# Minibinder variants against Serratia proteamaculans acylphosphatase

The target is acylphosphatase from Serratia proteamaculans.

Target sequence: MTQVCIAAYVYGVVQGVGFRYNTQHQATALGLSGYARNLDDGSVEVLACGEQPQVDKLVEWLKNGGPRSARVDRVLVEPRGAADFQGFSIRY

Starting binder: MSVEELERYLRSEFETLQRLRRKHFREALAKVKAGEITPEEAYREVAYLAFGGGLTREAVEVLAANADEEQLEGAEEEHEHDFEHLLEKLRQ

A model of the two together, with the target as the first chain:
């Protein structure tokens, strides 16, 4: 089983609109672990770990605008080292 | 008053606060949608409800323009989760 982790930095109108909540549901449905966290610059950090195809699906969903309640302007994706998370949470 | 009685009381007050927050939030969004107030005015009416979350004038604007019932429920769940987290930090 090959686990990959990425961090996606999502910019736009993405705080206060249910973005972290919907990302958690999407990631959980894909079997991914990690977290979504609001950053001080108004962006959301999405760290996702799991099977490469499932991680790719989450990233594509984010780049395609995420939930309709948000406006996603830009997504920057970085690879991350392996990490062990229990499920997908909202972090502070 | 016992510790258990105090905890039940605080939980009951918390639930009441969350119902009022949802009511105020939806009322403000409805006013923006009806053209009665601006997103900035709505934000100022509900800014106190964004404790621990990232609610902004732009978030109010996007939600008023785009959110259906499911998306509003998601945003409210996120706001409530953020508020619970804030209260937990204050108890520490």
């Amino acid at each position: 089983m090959t686990q990959v982790c990425i961090a996606a930095y999502v910019y736009g109108v993405v705080q206060g609109v249910g973005f972290r909540y919907n990302t958690q549901h999407q990631a959980t449905a894909l079997g991914l672990s990690g977290y979504a966290r609001n950053l001080d610059d108004g962006s959301v950090e999405v760290l996702a770990c799991g099977e490469q195809p499932q991680v790719d699906k989450l990233v594509e969903w984010l780049k395609n605008g995420g939930p309709r309640s948000a406006r996603v302007d830009r997504v920057l994706v970085e690879p991350r080292g392996a990490a062990d998370f229990q499920g997908f949470s909202i972090r502070y | 008053m016992s510790v258990e009685e105090l905890e039940r009381y605080l939980r009951s007050e918390f639930e009441t606060l969350q119902r009022l927050r949802r009511k105020h939030f939806r009322e403000a969004l409805a006013k923006v949608k009806a053209g009665e107030i601006t997103p900035e005015e709505a934000y100022r009416e509900v800014a106190y409800l964004a404790f621990g979350g990232g609610l902004t004038r732009e978030a109010v604007e996007v939600l008023a323009a785009n959110a259906d019932e499911e998306q509003l429920e998601g945003a409210e769940e996120e706001h409530e989760h953020d508020f619970e987290h804030l209260l937990e930090k204050l108890r520490q």

All structures here are computed, and every effect on binding is a prediction rather than a measurement.

## 1. Q71→W/D82→Y

Both replacements are in binder helix 4. Q71 lies against target R68 and S69, while D82 forms a salt bridge with target R20 and a hydrogen bond with target Y92.

Our model suggests that the pair severely hinders recognition of the target. No reliable bound structure emerges. Lost charge pairing or crowding by the aromatic rings could be responsible. The starting binder remains the current lead.

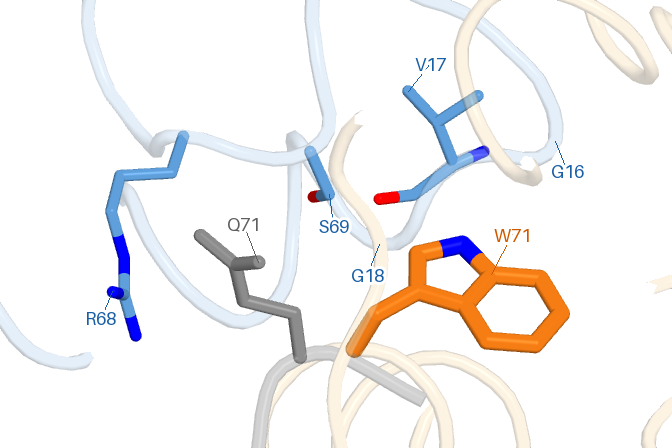
Q71→W, with the old side chain gray, the new one orange, and target G16, V17, G18, R68 and S69 blue. Here and below, any dashes link polar atoms that lie close in one sampled model; only those that persist from model to model count as bonds in the text.

## 2. V62→Q/E77→L

Binder V62, in helix 3, touches target V13 and A70. Binder E77, in helix 4, rests against target Y21.

When introduced into this binder, the pair is predicted to improve binding. Q62 keeps valine's contacts, reaches target S69 and R71, and hydrogen-bonds to the target A70 backbone. L77 still meets target Y21. The longer amide may satisfy exposed backbone, and leucine may suit the aromatic ring, but their contributions are not separated. This mutant becomes the current lead.

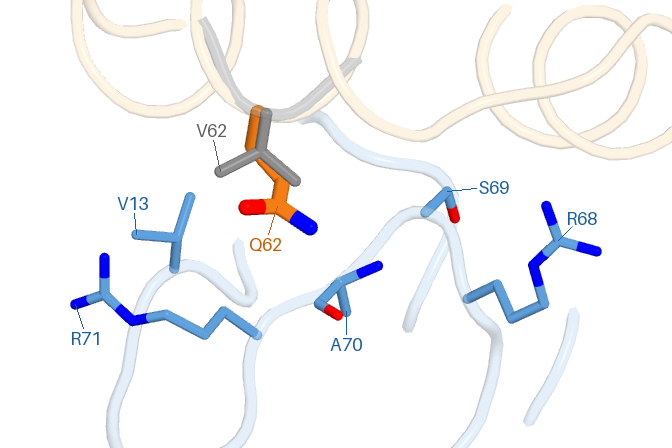
V62→Q beside target V13, S69, A70 and R71.

## 3. F51→G/E76→F

Neither binder F51, in a loop, nor E76, in helix 4, consistently touches the target.

The pair appears inconsequential for predicted binding. The new residues also make no lasting contact, which may explain the tolerance. A salt bridge forms between binder E58 and target R71 without evident benefit. The current lead stays.

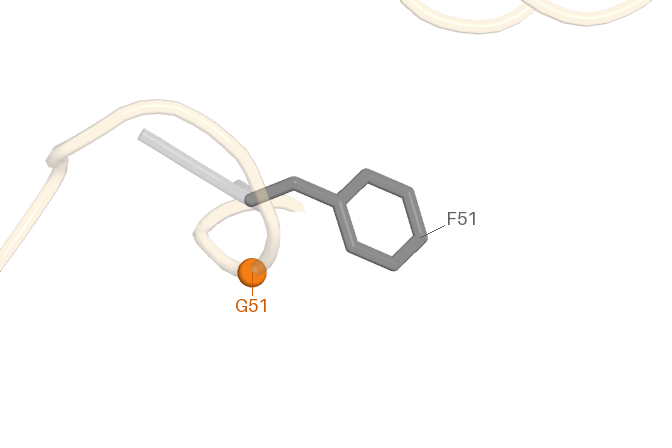
F51→G, with the previous binder overlaid on the new pose and no target residue near enough to draw.

## 4. G54→S/H81→V

Binder loop residue G54 grazes target Q15, G16 and N38. H81, in binder helix 4, contacts target I90 and Y92 and hydrogen-bonds to the latter.

Our model suggests that these replacements greatly hinder recognition. The binder cannot be placed with confidence. Valine cannot supply histidine's side-chain hydrogen bond, and serine may crowd or strain the loop; either could matter. Neither is kept.

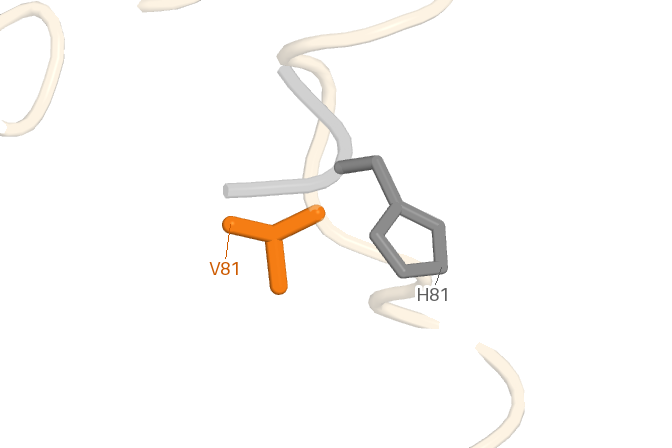
H81→V, with the previous binder superimposed on the new pose and no target residue in drawing range.

## 5. A59→V/D82→V

A59, in binder helix 3, lightly touches target V13 and Q15 through V17. Binder D82 links target R20 and Y92.

In this binder, the pair is expected to impair binding severely. No dependable complex results. As in mutant 1, the carboxylate at binder position 82 is gone, making it a plausible shared cause, although V59 could also be too bulky. The current lead is unchanged.

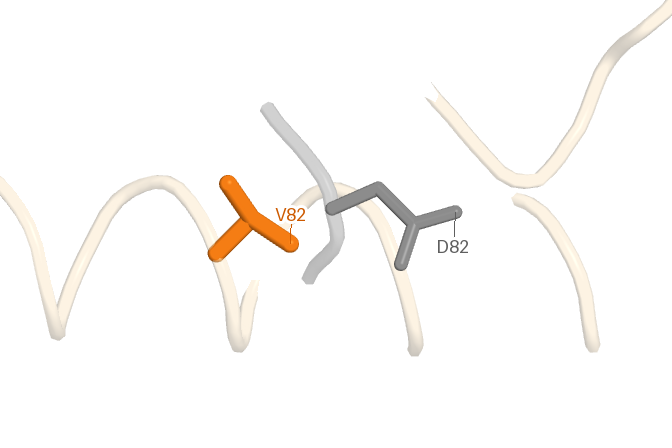
D82→V, with the previous binder overlaid on the new pose and no target residue close enough to show.

## 6. Q62→I/E78→D

Binder Q62 hydrogen-bonds to the target A70 backbone. E78, in binder helix 4, hydrogen-bonds to the backbone of target G18 through Y21 and forms a salt bridge with target R20.

The pair appears highly detrimental to modelled binding. The bound arrangement becomes uncertain. Aspartate keeps the charge but may be too short to reach the backbone amides, while isoleucine gives up side-chain hydrogen bonding. Both are dropped.

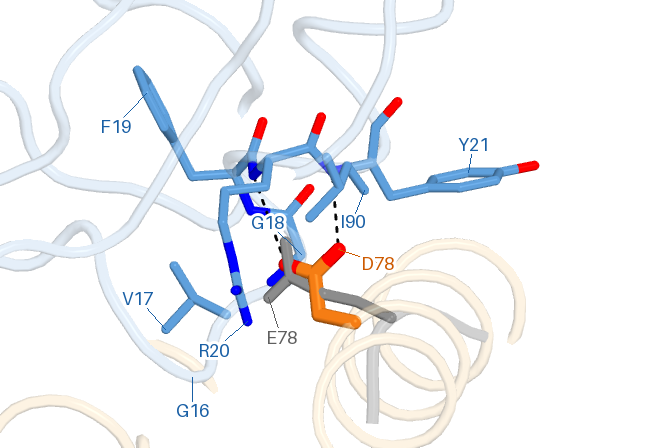
E78→D with target G16 through Y21 and I90.

## 7. L55→F/E76→F

Binder loop residue L55 only brushes target G16, and binder E76 has no persistent target partner.

Our model suggests that the pair enhances recognition of the target. F55 still only brushes G16, and F76 makes no lasting contact. Elsewhere, binder A67 meets target S69, while binder H79 loses its hydrogen bond to the target G16 backbone. These contacts do not readily explain the gain. Both replacements enter the current lead.

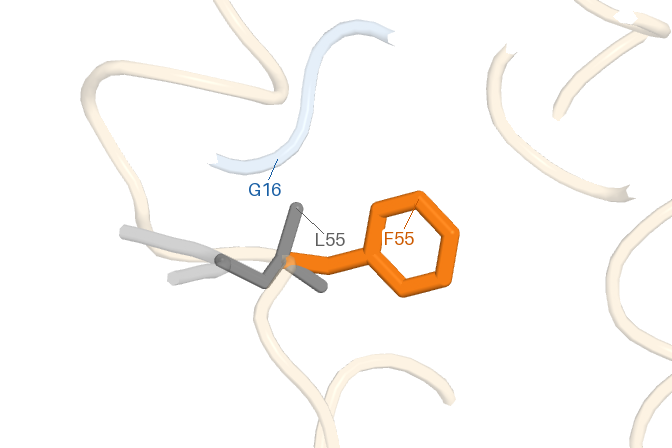
L55→F beside target G16.

## 8. A30→K/A64→F

Binder A30, in helix 1, and A64, in helix 3, have no regular contact with the target.

When introduced together, the replacements have essentially no predicted effect on binding. Neither new side chain engages the target. Binder N66 gains a backbone hydrogen bond with target R68, but binder K33 brings a like charge near that arginine and binder Q71 leaves target S69. These shifts may offset one another. The current lead stays.

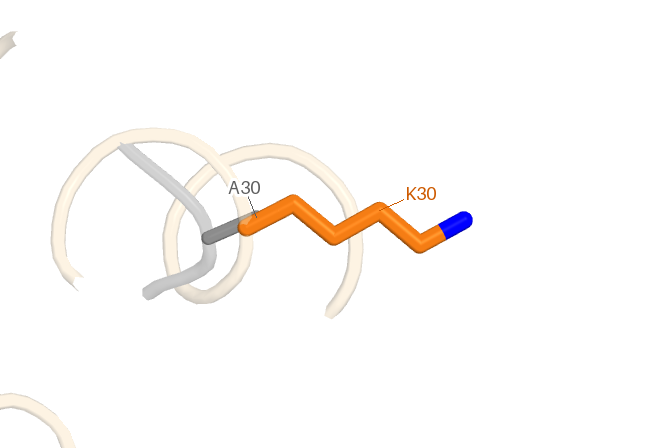
A30→K, with no target residue near enough to draw.

## 9. A30→K/F51→G

Binder A30 and F51 both lack stable target contacts in the current lead.

This combination appears inconsequential for computed binding. K30 and G51 likewise find no partner, consistent with these positions lying outside the binding surface. Neither is carried forward.

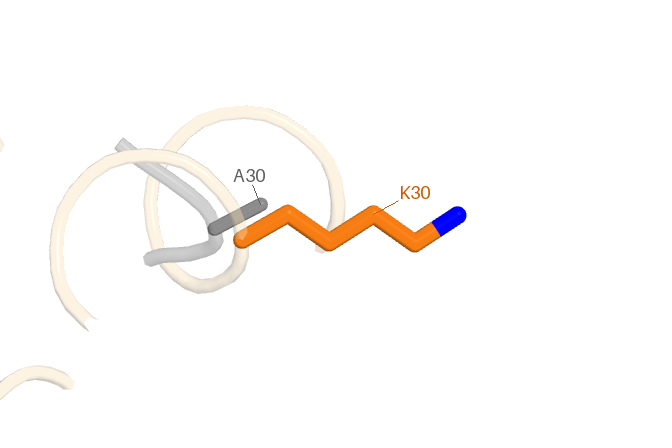
A30→K, with the target beyond drawing range.

## 10. F55→H/Q71→T

Binder F55 skims target G16, and binder Q71 rests against target R68 and S69.

Our model suggests that the pair does not appreciably affect recognition. H55 settles against target G16, and T71 retains glutamine's partners. Target R68 also gains a backbone hydrogen bond with binder N66 and closer contact with binder D68. A different ring and a smaller neutral side chain seem to be adequate substitutes. The current lead is retained.

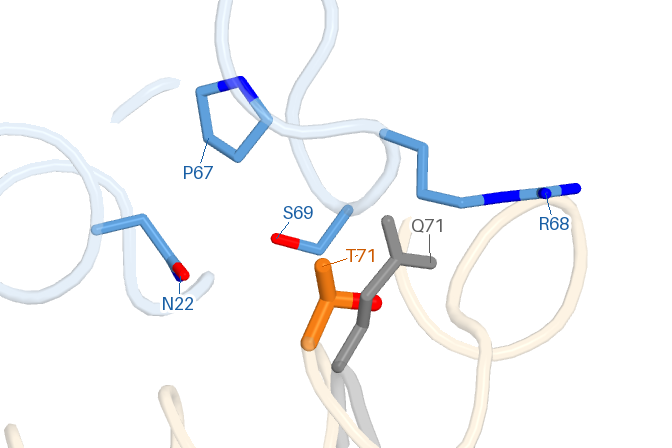
Q71→T with target N22, P67, R68 and S69.

## 11. Y9→K/F51→G

Binder Y9, in helix 1, makes no sustained target contact, and neither does binder F51.

In this binder, the pair is predicted to leave binding about the same. Neither new residue engages the target. Binder K33 again approaches target R68, and binder N66 forms its backbone hydrogen bond there, apparently with little net effect. The mutant is set aside.

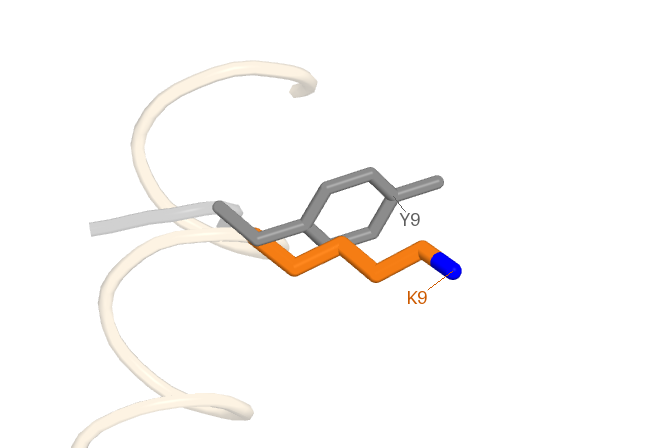
Y9→K, with no target residue close enough to show.

## 12. Q71→D/L77→K

In binder helix 4, Q71 touches target R68 and S69, and L77 lies against target Y21.

The pair appears detrimental to predicted binding. D71 keeps target S69 but loses R68 despite their opposite charges, while K77 still touches target Y21. Binder E78 loses its hydrogen bond to target G18, binder A67 leaves target S69, and binder H81 trades its hydrogen bond with target Y92 for one to the target I90 backbone. Together, the new charges may shift how helix 4 sits. Neither is kept.

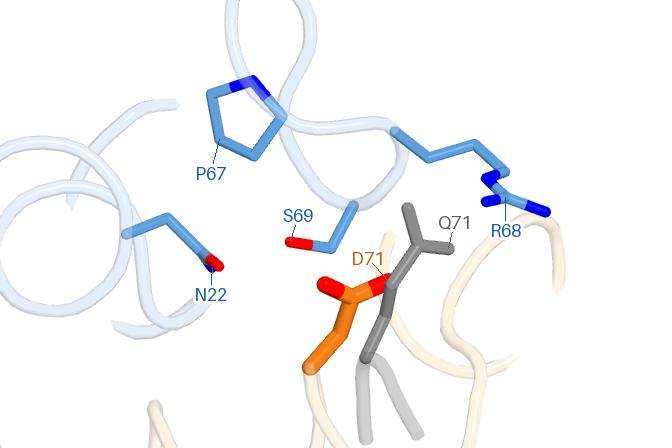
Q71→D with target N22, P67, R68 and S69.

## 13. Q62→Y/E78→Y

Binder Q62 now hydrogen-bonds to the backbone of target S69 and A70. Binder E78 holds the backbone of target G18 through Y21 and pairs with R20.

Our model suggests that the tyrosines strongly hinder recognition. No credible binding geometry emerges. The rings probably cannot reproduce these polar contacts, and the negative charge is lost. As in mutant 6, both positions change together, so neither can be singled out. The current lead stands.

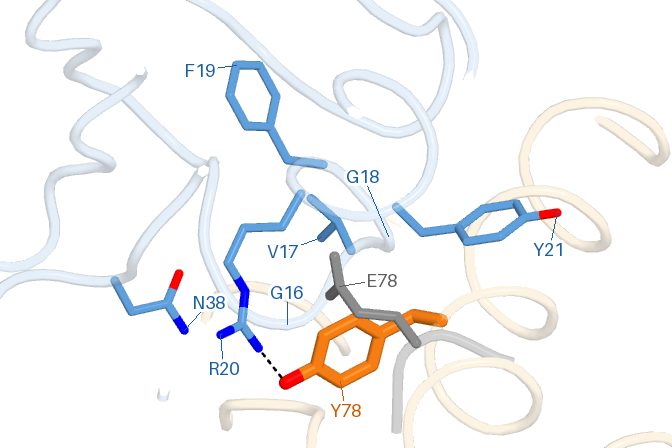
E78→Y with target G16 through Y21 and N38.

## 14. Y9→K/A64→F

Binder Y9, in helix 1, and A64, in helix 3, have no consistent target partners.

When introduced into this binder, the pair is predicted to improve binding slightly. Neither new residue holds a target contact, and binder K33 moves near the like charge of target R68, so the contacts do not explain the gain. Each replacement has also appeared in a neutral mutant. This combination becomes the current lead.

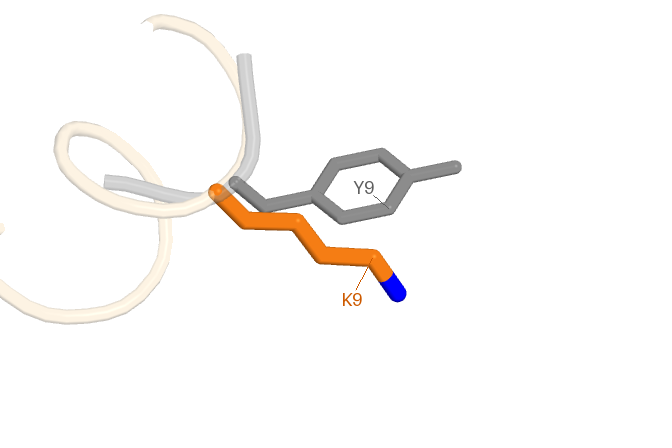
Y9→K, with no target residue within drawing distance.

## 15. A67→L/D68→W

In the loop between binder helices 3 and 4, A67 touches target S69 and D68 forms a salt bridge with target R68.

The pair appears strongly detrimental to modelled binding. L67 loses steady contact, and W68 lies against target R68 without a salt bridge. Binder Q62 loses its contact and hydrogen bond with target A70. New hydrogen bonds from binder N66 and Q71 to the target backbone do not compensate, nor does binder K33 moving away from target R68. Added bulk and lost charge may unseat this region. Neither replacement is kept.

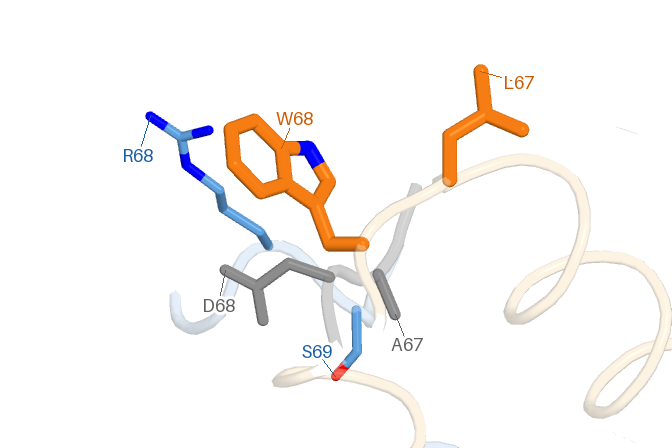
D68→W and A67→L beside target R68 and S69.

## Final design and target preferences

Mutant 14 is the best overall, with predicted binding far better than the start. It carries Y9→K/L55→F/V62→Q/A64→F/E76→F/E77→L.

Final binder: MSVEELERKLRSEFETLQRLRRKHFREALAKVKAGEITPEEAYREVAYLAFGGGFTREAVEQLFANADEEQLEGAFLEHEHDFEHLLEKLRQ

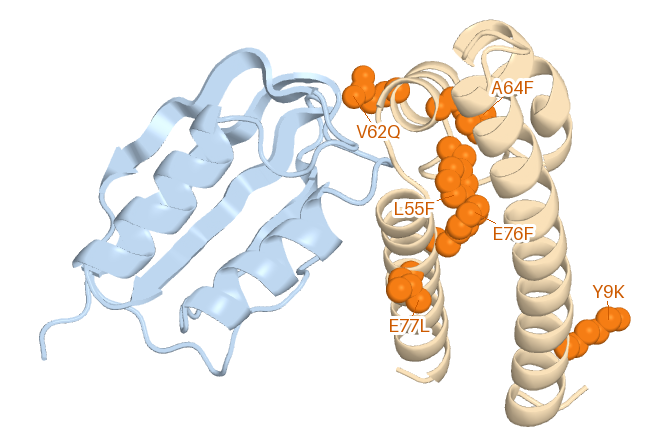
The final complex, with the target pale blue, the binder pale orange, and side chains differing from the start as orange spheres.

The predictions favor an acidic center on binder helix 4: glutamate at 78 to reach the backbone of target G18 through Y21, and aspartate at 82 to join target R20 and Y92. Binder H81 and H85 flank target Y92, L77 covers target Y21, and L63 and A75 offer nonpolar surface to target V17.

Along target R68 through R71, they favor a hydrogen-bonding glutamine at binder position 62, a small residue at 67, an acid at 68, and a neutral polar residue such as glutamine or threonine at 71. Binder positions 9, 30, 51, 64 and 76 tolerate the changes tried.

Because all replacements come in pairs, these individual preferences are inferences. The predictions argue against shortening or removing the central acids, losing hydrogen bonding at 62 or 81, combining D71 with K77, and adding bulk at binder positions 54, 59, 67, 68 or 71.